Client: What surface of the target does this minibinder cover?

Consultant: The target is a bacterial thioesterase domain-containing protein. The binder covers its N-terminal stretch, the end of a nearby helix and the loop that follows, a surface mixing hydrophobic side chains with exposed backbone and a few charges.

Client: Here is the target sequence: MTTTFDVAALPFAALMGVEVTHAAPDRVEGRMVVRPDLCTAGGILHGGAAMALADSLGAVGAFLGTPAGMRTTTLESKTNFIGGARAGTTVSAVATPLHAGRRSSVWTTRIEGEGGRLVAVVTQTQMTVEA

And this is the 94-residue starting binder: SEALRRARREIRRALRELERLAARVPSRNADIRDMKDIIKIIRRLFDEGRPENFYEMMMDVSALKILAEEEGNPGILRVAQEAGRALKAAMKAQ

The predicted pose of the binder on its target:
């Protein structure tokens, strides 16, 4: 059985309906149901919701890879929006580190819709700071 | 509220047990030292008493569960799970 990260710790992720299905310092997996209130007027997952999903997973990974007593904060995030995801479907996402240093980490998150279709690719930089 | 007071009592009980269990584990590697440090951080945050601390404590409990499972410590894992449930109850009650 895979240990999961409880999103209740992340109020905005919880509000968005993000579910973390696997959490480790080297890989975070999550999913999110594309509710109508997460969509554009055209019934397609809003780019901001996709960004929030990826931000949540990158933050979890960075936190898990950070020494106890330190915190992480997002310095930069860039998203390439590739495809849409329709209301009622579920998107899945996998965040993996491109760099894991003492003072910073860089994460890439791949968001996929039905059939494994690429929805977005996010790269973000997390800075390690004292709590 | 009574729900918040009950949740805080449950968190306190779980913390005492985590501290007791952690004291019995030899500090053999960095992951075990991290588990012990996380428990100290959770204690400090709980003792501070600020409502916003429940969110950070929940993140720390999640990290503790992952480390306890990797290190094969089912006692710490079980009690960390209890702490997580009590924290969720506290967050709902506030």
């Amino acid at each position: 059985m895979t240990t999961t990260f409880d999103v209740a710790a992340l109020p905005f992720a919880a509000l968005m309906g993000v579910e973390v299905t696997h959490a480790a310092p080297d890989r975070v997996e999550g999913r999110m149901v594309v509710r109508p209130d997460l969509c554009t007027a055209g019934g397609i997952l809003h780019g901001g919701a996709a960004m929030a999903l990826a931000d949540s997973l990158g933050a979890v990974g960075a936190f898990l890879g950070t020494p106890a007593g330190m915190r992480t904060t997002t310095l930069e995030s860039k998203t390439n929006f590739i495809g849409g995801a329709r209301a009622g479907t579920t998107v899945s996402a996998v965040a993996t580190p491109l760099h894991a240093g003492r003072r910073s980490s860089v994460w890439t998150t791949r968001i996929e819709g039905e059939g494994g279709r690429l929805v977005a690719v996010v790269t973000q930089t997390q800075m390690t700071v004292e709590a | 509220s009574e729900a918040l007071r009950r949740a805080r009592r449950e968190i306190r009980r779980a913390l005492r047990e985590l501290e007791r269990l952690a004291a019995r584990v030899p500090s053999r590697n960095a992951d075990i030292r991290d588990m012990k440090d996380i428990i100290k951080i959770i204690r400090r945050l709980f003792d501070e008493g600020r409502p916003e601390n429940f969110y950070e404590m929940m993140m720390d409990v999640s990290a503790l569960k992952i480390l306890a499972e990797e290190e094969g410590n089912p006692g710490i894992l079980r009690v960390a799970q209890e702490a997580g449930r009590a924290l969720k109850a506290a967050m709902k009650a506030q």

How does it sit?

Consultant: Every structure and outcome here is a computational prediction for the interface, not a measurement. The binder's third helix supplies most contacts, with help from its second and fourth. Each step is compared with the running best, initially this starting design.

Client: Take A63L first. Binder A63, in helix 3, only grazes target F63 and L64.

Consultant: The edit is predicted to be damaging. No reliable binding arrangement emerges, so leucine's contacts are unknown. The larger side chain may crowd the interface in this version of the binder.

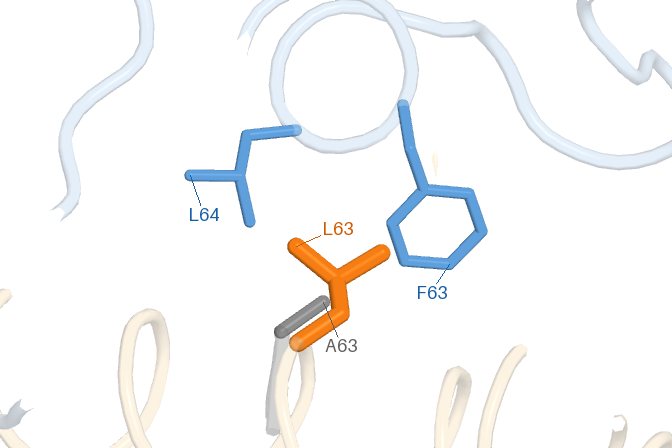
Binder edit A63L beside target F63 and L64, with the old side chain gray, the new one orange and target residues blue. Only one of the repeated predictions is pictured each time, with dashes for its possible hydrogen bonds; the text follows the consensus of the predictions, so the two can differ.

Client: What about M59L? Binder M59, in helix 3, lies against target F5, A9, L10 and F63.

Consultant: This is also predicted to be damaging, and the binder's placement is again uncertain. Flexible methionine probably fits that hydrophobic patch better than branched leucine.

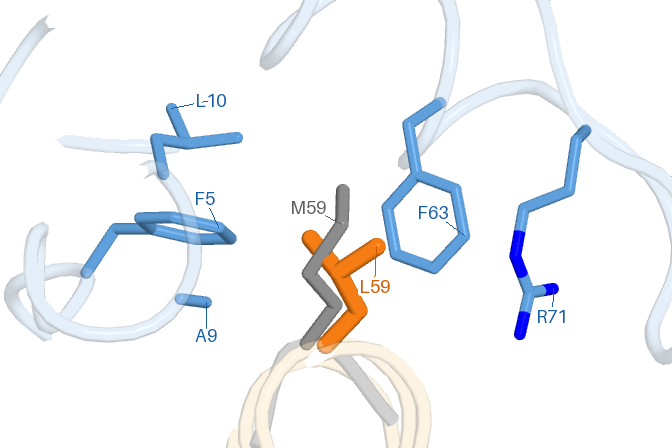
Binder edit M59L with target F5, A9, L10, F63 and R71.

Client: And I66L, further along that helix, where isoleucine touches target A23 and L64?

Consultant: That swap is predicted to be tolerated, without gain, so the start remains the running best. Leucine keeps target L64 and loses A23, suggesting that the A23 contact is dispensable.

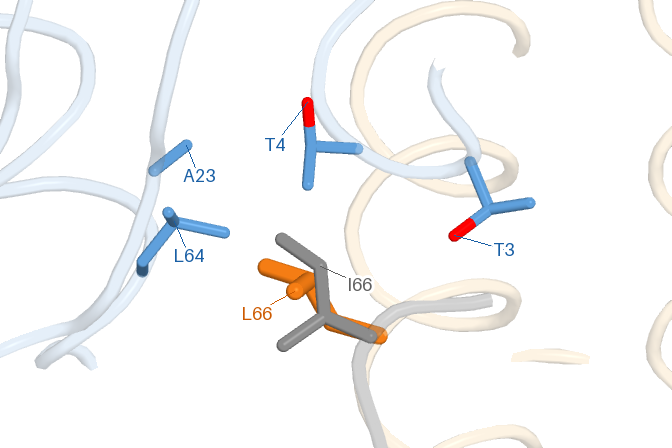
Binder edit I66L with target T3, T4, A23 and L64.

Client: D60W changes a helix 3 aspartate that hardly reaches target F63. What happens?

Consultant: It is predicted to be strongly advantageous and becomes the running best. Tryptophan rests against target F63 and A68. Binder R33 also gains contact with target L64 and hydrogen bonds to the backbone of F63 and L64. A broad aromatic ring likely suits this nonpolar surface much better than a short, charged side chain.

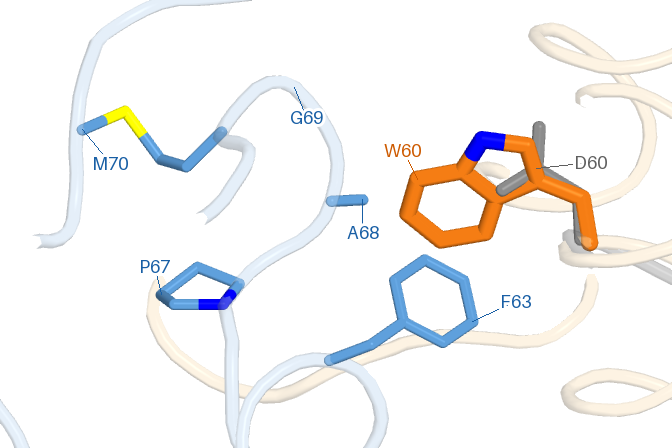
Binder edit D60W with target F63, P67, A68, G69 and M70.

Client: The next step pairs M58L with K88R. Binder M58, in helix 3, touches target A9, while K88, in helix 4, meets target A8 and forms a salt bridge with D6.

Consultant: Together they are predicted to be advantageous, and both carry forward. Leucine contacts target D6, A8 and A9, while arginine preserves lysine's interactions. The broader packing may help, but neither edit can be credited alone.

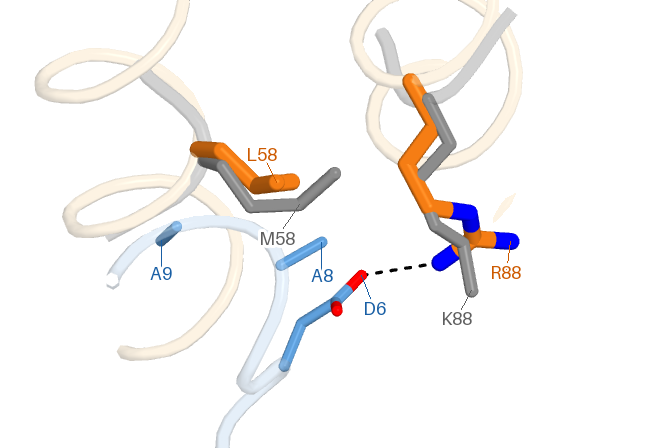
Binder edits M58L and K88R with target D6, A8 and A9.

Client: How about M59L with A63V? Binder M59 now touches target F5, A9 and F63, and binder A63 touches target F63.

Consultant: The pair is predicted to be strongly damaging. Both new residues keep those partners, and binder E56 gains a salt bridge with target R71. However, binder R33 loses its contact with target L64 and its hydrogen bonds to the backbone of F63 and T66. The branched side chains may shift how the binder sits.

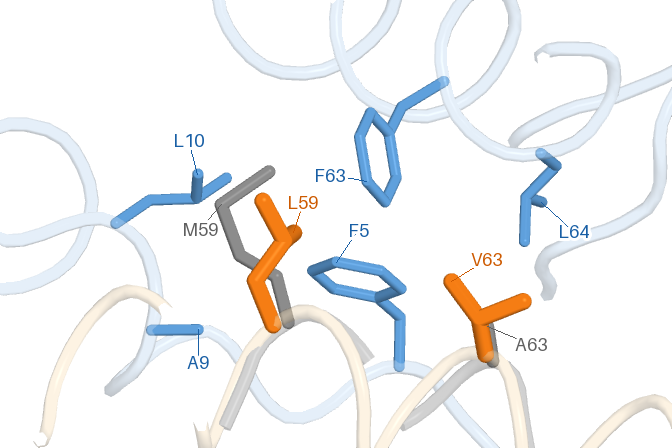
Binder edits M59L and A63V with target F5, A9, L10, F63 and L64.

Client: E70K reverses a charge on helix 3, at a position with no consistent target contact.

Consultant: The reversal is predicted to be tolerated, leaving the running best unchanged. Lysine finds no lasting partner either, probably explaining why the charge matters little.

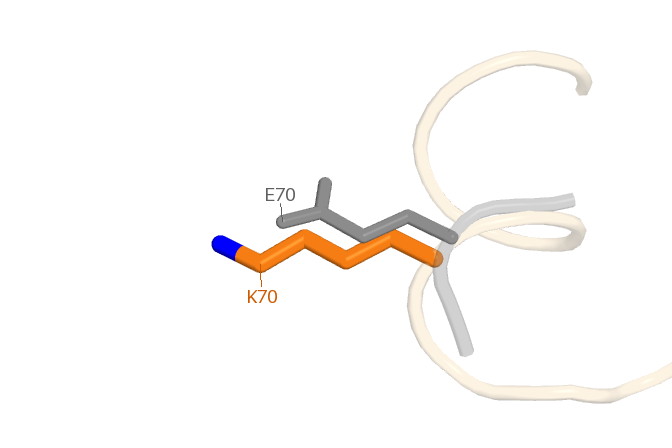
Binder edit E70K, with no target residue close enough to draw.

Client: What does W60I do, replacing the ring against target F63 and A68?

Consultant: It is predicted to be damaging, so tryptophan stays. Isoleucine only brushes target F63, and binder A63 loses its packing on that residue. Hydrophobicity alone seems insufficient without the ring's reach.

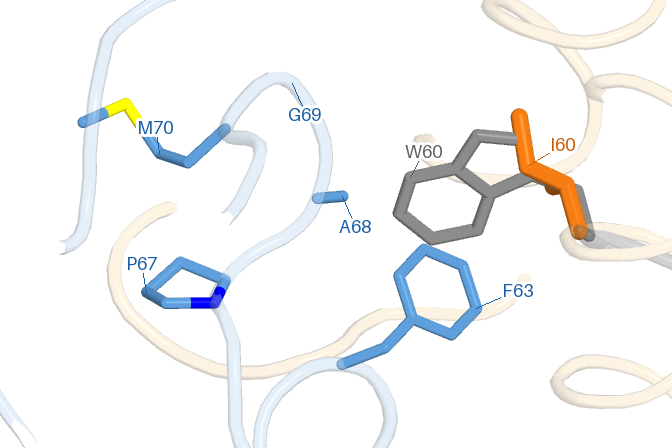
Binder edit W60I with target F63, P67, A68, G69 and M70.

Client: In helix 2, binder D37 makes only glancing contact with target A68. What about D37I?

Consultant: This one is predicted to be tolerated, and is not kept. Isoleucine settles against target A68, as do binder D34 and I38, but binder R33 loses its hold on target F63, L64 and T66. The gains and losses may cancel.

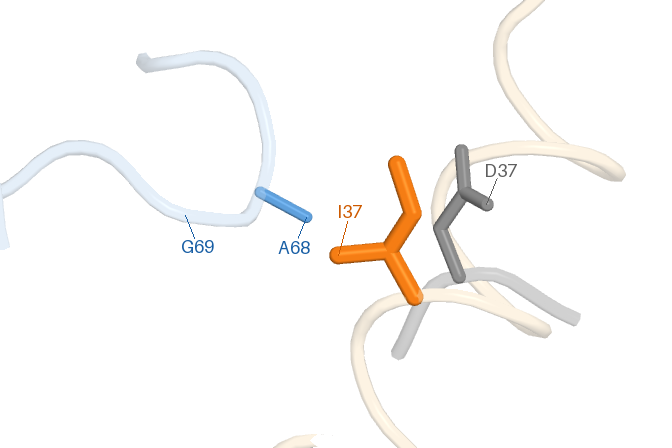
Binder edit D37I with target A68 and G69.

Client: Consider E69H with M91I. Binder E69, in helix 3, hydrogen bonds to the side chain and backbone of target T3. Binder M91, in helix 4, touches target A8.

Consultant: The combination is predicted to be tolerated, and neither edit carries forward. Histidine leans on target T3 without those bonds, and isoleucine scarcely reaches A8. Neither original interaction appears essential.

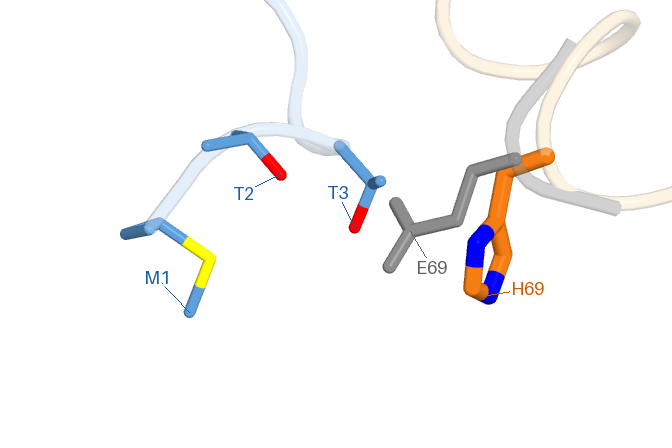
Binder edit E69H with target M1, T2 and T3.

Client: And D34K? That helix 2 aspartate has no regular partner on the target.

Consultant: Lysine is predicted to be advantageous there and joins the running best. It hydrogen bonds to the backbone of target L64 and T66, while binder R33 gives up its contacts in that area and binder W60 gains target G69. Lysine's long, positive side chain probably suits the carbonyl oxygens exposed where the target helix ends.

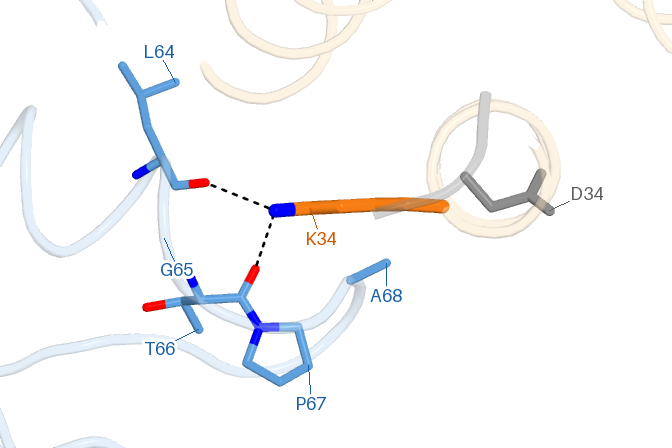
Binder edit D34K with target L64, G65, T66, P67 and A68.

Client: E69D shortens the glutamate that touches and hydrogen bonds to target T3. Does length matter?

Consultant: Shortening is predicted to be tolerated, though glutamate stays. Aspartate keeps both interactions, and binder I66 picks up target T4. Either acid apparently reaches far enough.

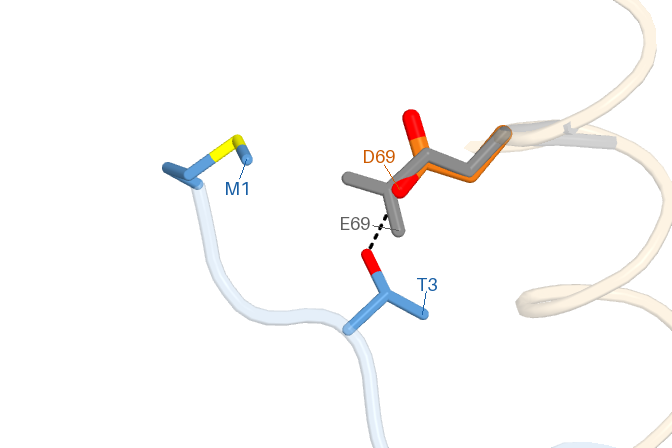
Binder edit E69D with target M1 and T3.

Client: What about K65Q, where the helix 3 lysine skims target T3 and T4?

Consultant: It is predicted to be tolerated, and the running best stands. Glutamine just brushes target T3, while binder I66 gains target T4. Position 65 seems too peripheral to contribute much.

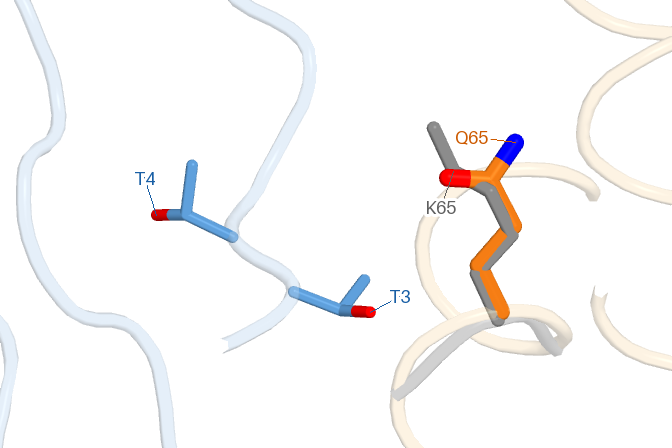
Binder edit K65Q with target T3 and T4.

Client: How does E69H fare alone, given glutamate's packing and hydrogen bond with target T3?

Consultant: Alone, too, it is predicted to be tolerated and is not adopted. Histidine retains only the packing, again suggesting that the hydrogen bond adds little.

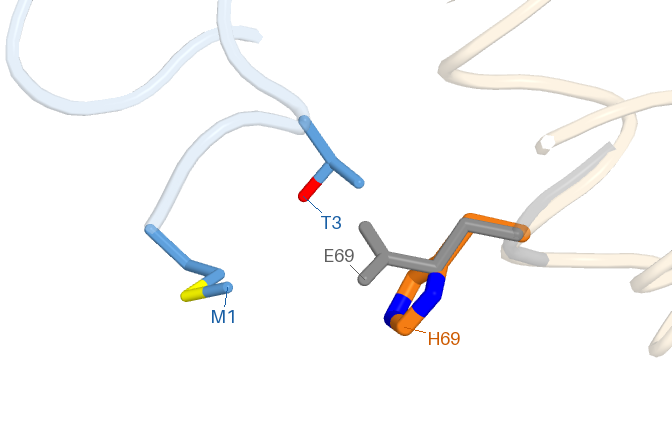
Binder edit E69H with target M1 and T3.

Client: Now take I41V with A63L. Binder I41, in helix 2, rests on target A68 and G69, and binder A63 lightly touches target F63 and L64.

Consultant: This step is predicted to be tolerated, with no change to the running best. Valine keeps isoleucine's partners, and leucine packs against target F63 and L64, but binder I66 loses target A23 and L64. Added bulk may simply trade one contact for another.

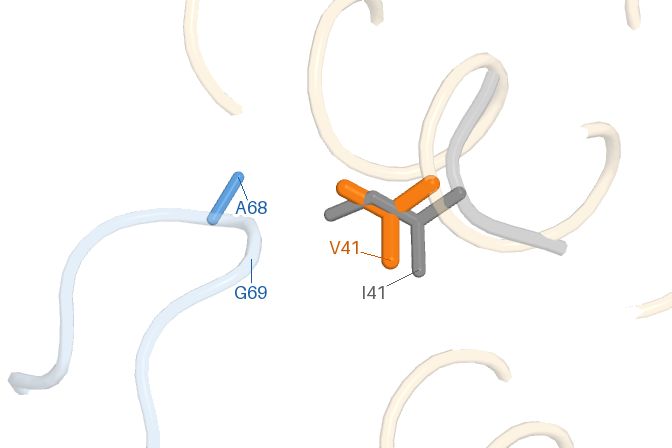
Binder edit I41V with target A68 and G69.

Client: And A63F with I66L? The alanine grazes target F63 and L64, while the isoleucine contacts target A23 and L64.

Consultant: These edits are predicted to be strongly damaging. The new phenylalanine meets target F63 and L64, and the leucine meets target T3, T4 and L64. However, binder K34 loses its hydrogen bond to target L64, and binder W60 loses target G69. Since I66L alone is tolerated in the starting design, crowding by the ring is plausible, though not isolated here.

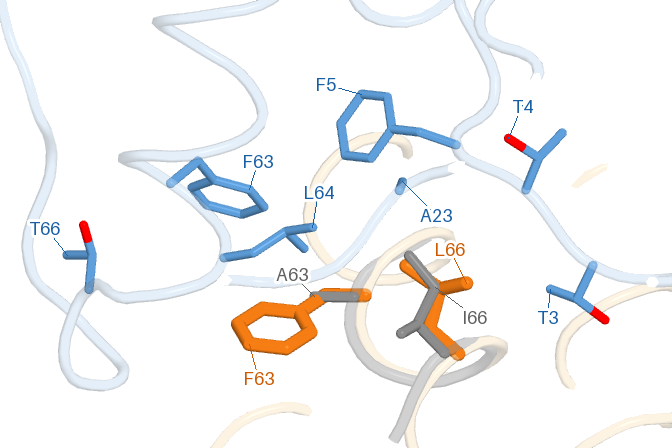
Binder edits A63F and I66L with target T3, T4, F5, A23, F63, L64 and T66.

Client: S62A removes a hydroxyl from helix 3. The serine touches target F5 and hydrogen bonds to the backbone of D6.

Consultant: Its removal is predicted to be damaging. Alanine keeps target F5 but cannot make that bond. Binder L58 loses target D6 and binder M91 loses target A8, although binder A63 gains packing on target F63. The hydroxyl probably helps align the target's N-terminal stretch.

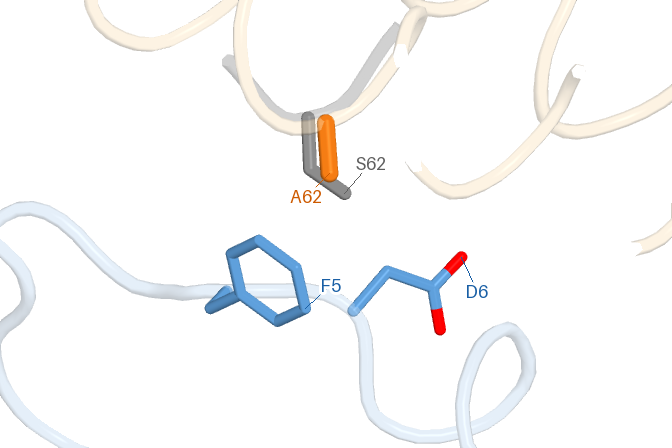
Binder edit S62A with target F5 and D6.

Client: What about I41V by itself, trimming the side chain against target A68 and G69?

Consultant: The trim is predicted to be advantageous and enters the running best. Valine keeps both partners, while binder I66 gains target T4 and binder M91 loses target A8. These contacts do not clearly explain the gain. The result does suggest that A63L offsets valine's benefit when they are paired.

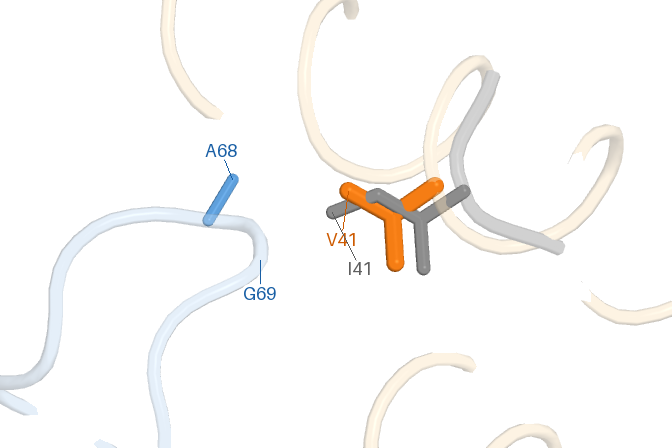
Binder edit I41V with target A68 and G69.

Client: And K65T, where the lysine now only skims target T3?

Consultant: Threonine is predicted to be tolerated and is not retained. It makes faint contact with target T3 and T4, consistent with a peripheral position.

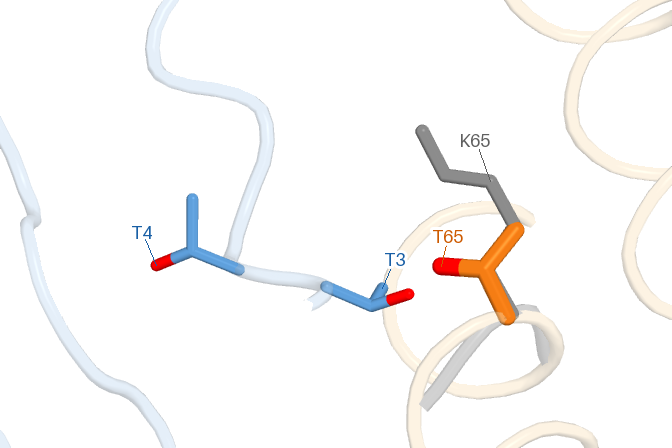
Binder edit K65T with target T3 and T4.

Client: Which design comes out best overall?

Consultant: The one carrying D34K, I41V, M58L, D60W and K88R is predicted to be far better than the start, with a confidently modelled interface. Its sequence is: SEALRRARREIRRALRELERLAARVPSRNADIRKMKDIIKVIRRLFDEGRPENFYEMLMWVSALKILAEEEGNPGILRVAQEAGRALRAAMKAQ

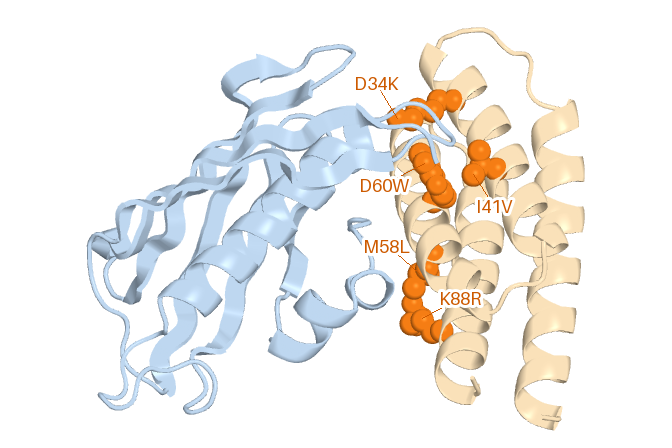
The whole final complex, with the target pale blue, the binder pale orange and side chains that differ from the start as orange spheres.

Client: So what does this target want from a binder?

Consultant: The predictions favor a hydrophobic center, with flexible binder M59 against target F5, A9, L10 and F63, and aromatic binder W60 across target F63, A68 and G69. They also favor hydrogen bond donors facing exposed backbone: binder K34 for target L64 and T66, and binder S62 for target D6.

Around these, they prefer compact binder V41 against the target loop, and binder L58 and R88 as a pair near target D6 and A8. Binder Y55 on target A9 and P11, and binder E56 bridging to target R71, also line the interface, though neither is varied. Binder positions 37, 65, 66, 69 and 70 accept the single edits tried.

The predictions argue against leucine at binder position 59, giving up the ring at 60, removing the hydroxyl at 62 and adding bulk at 63, where alanine remains the favored choice.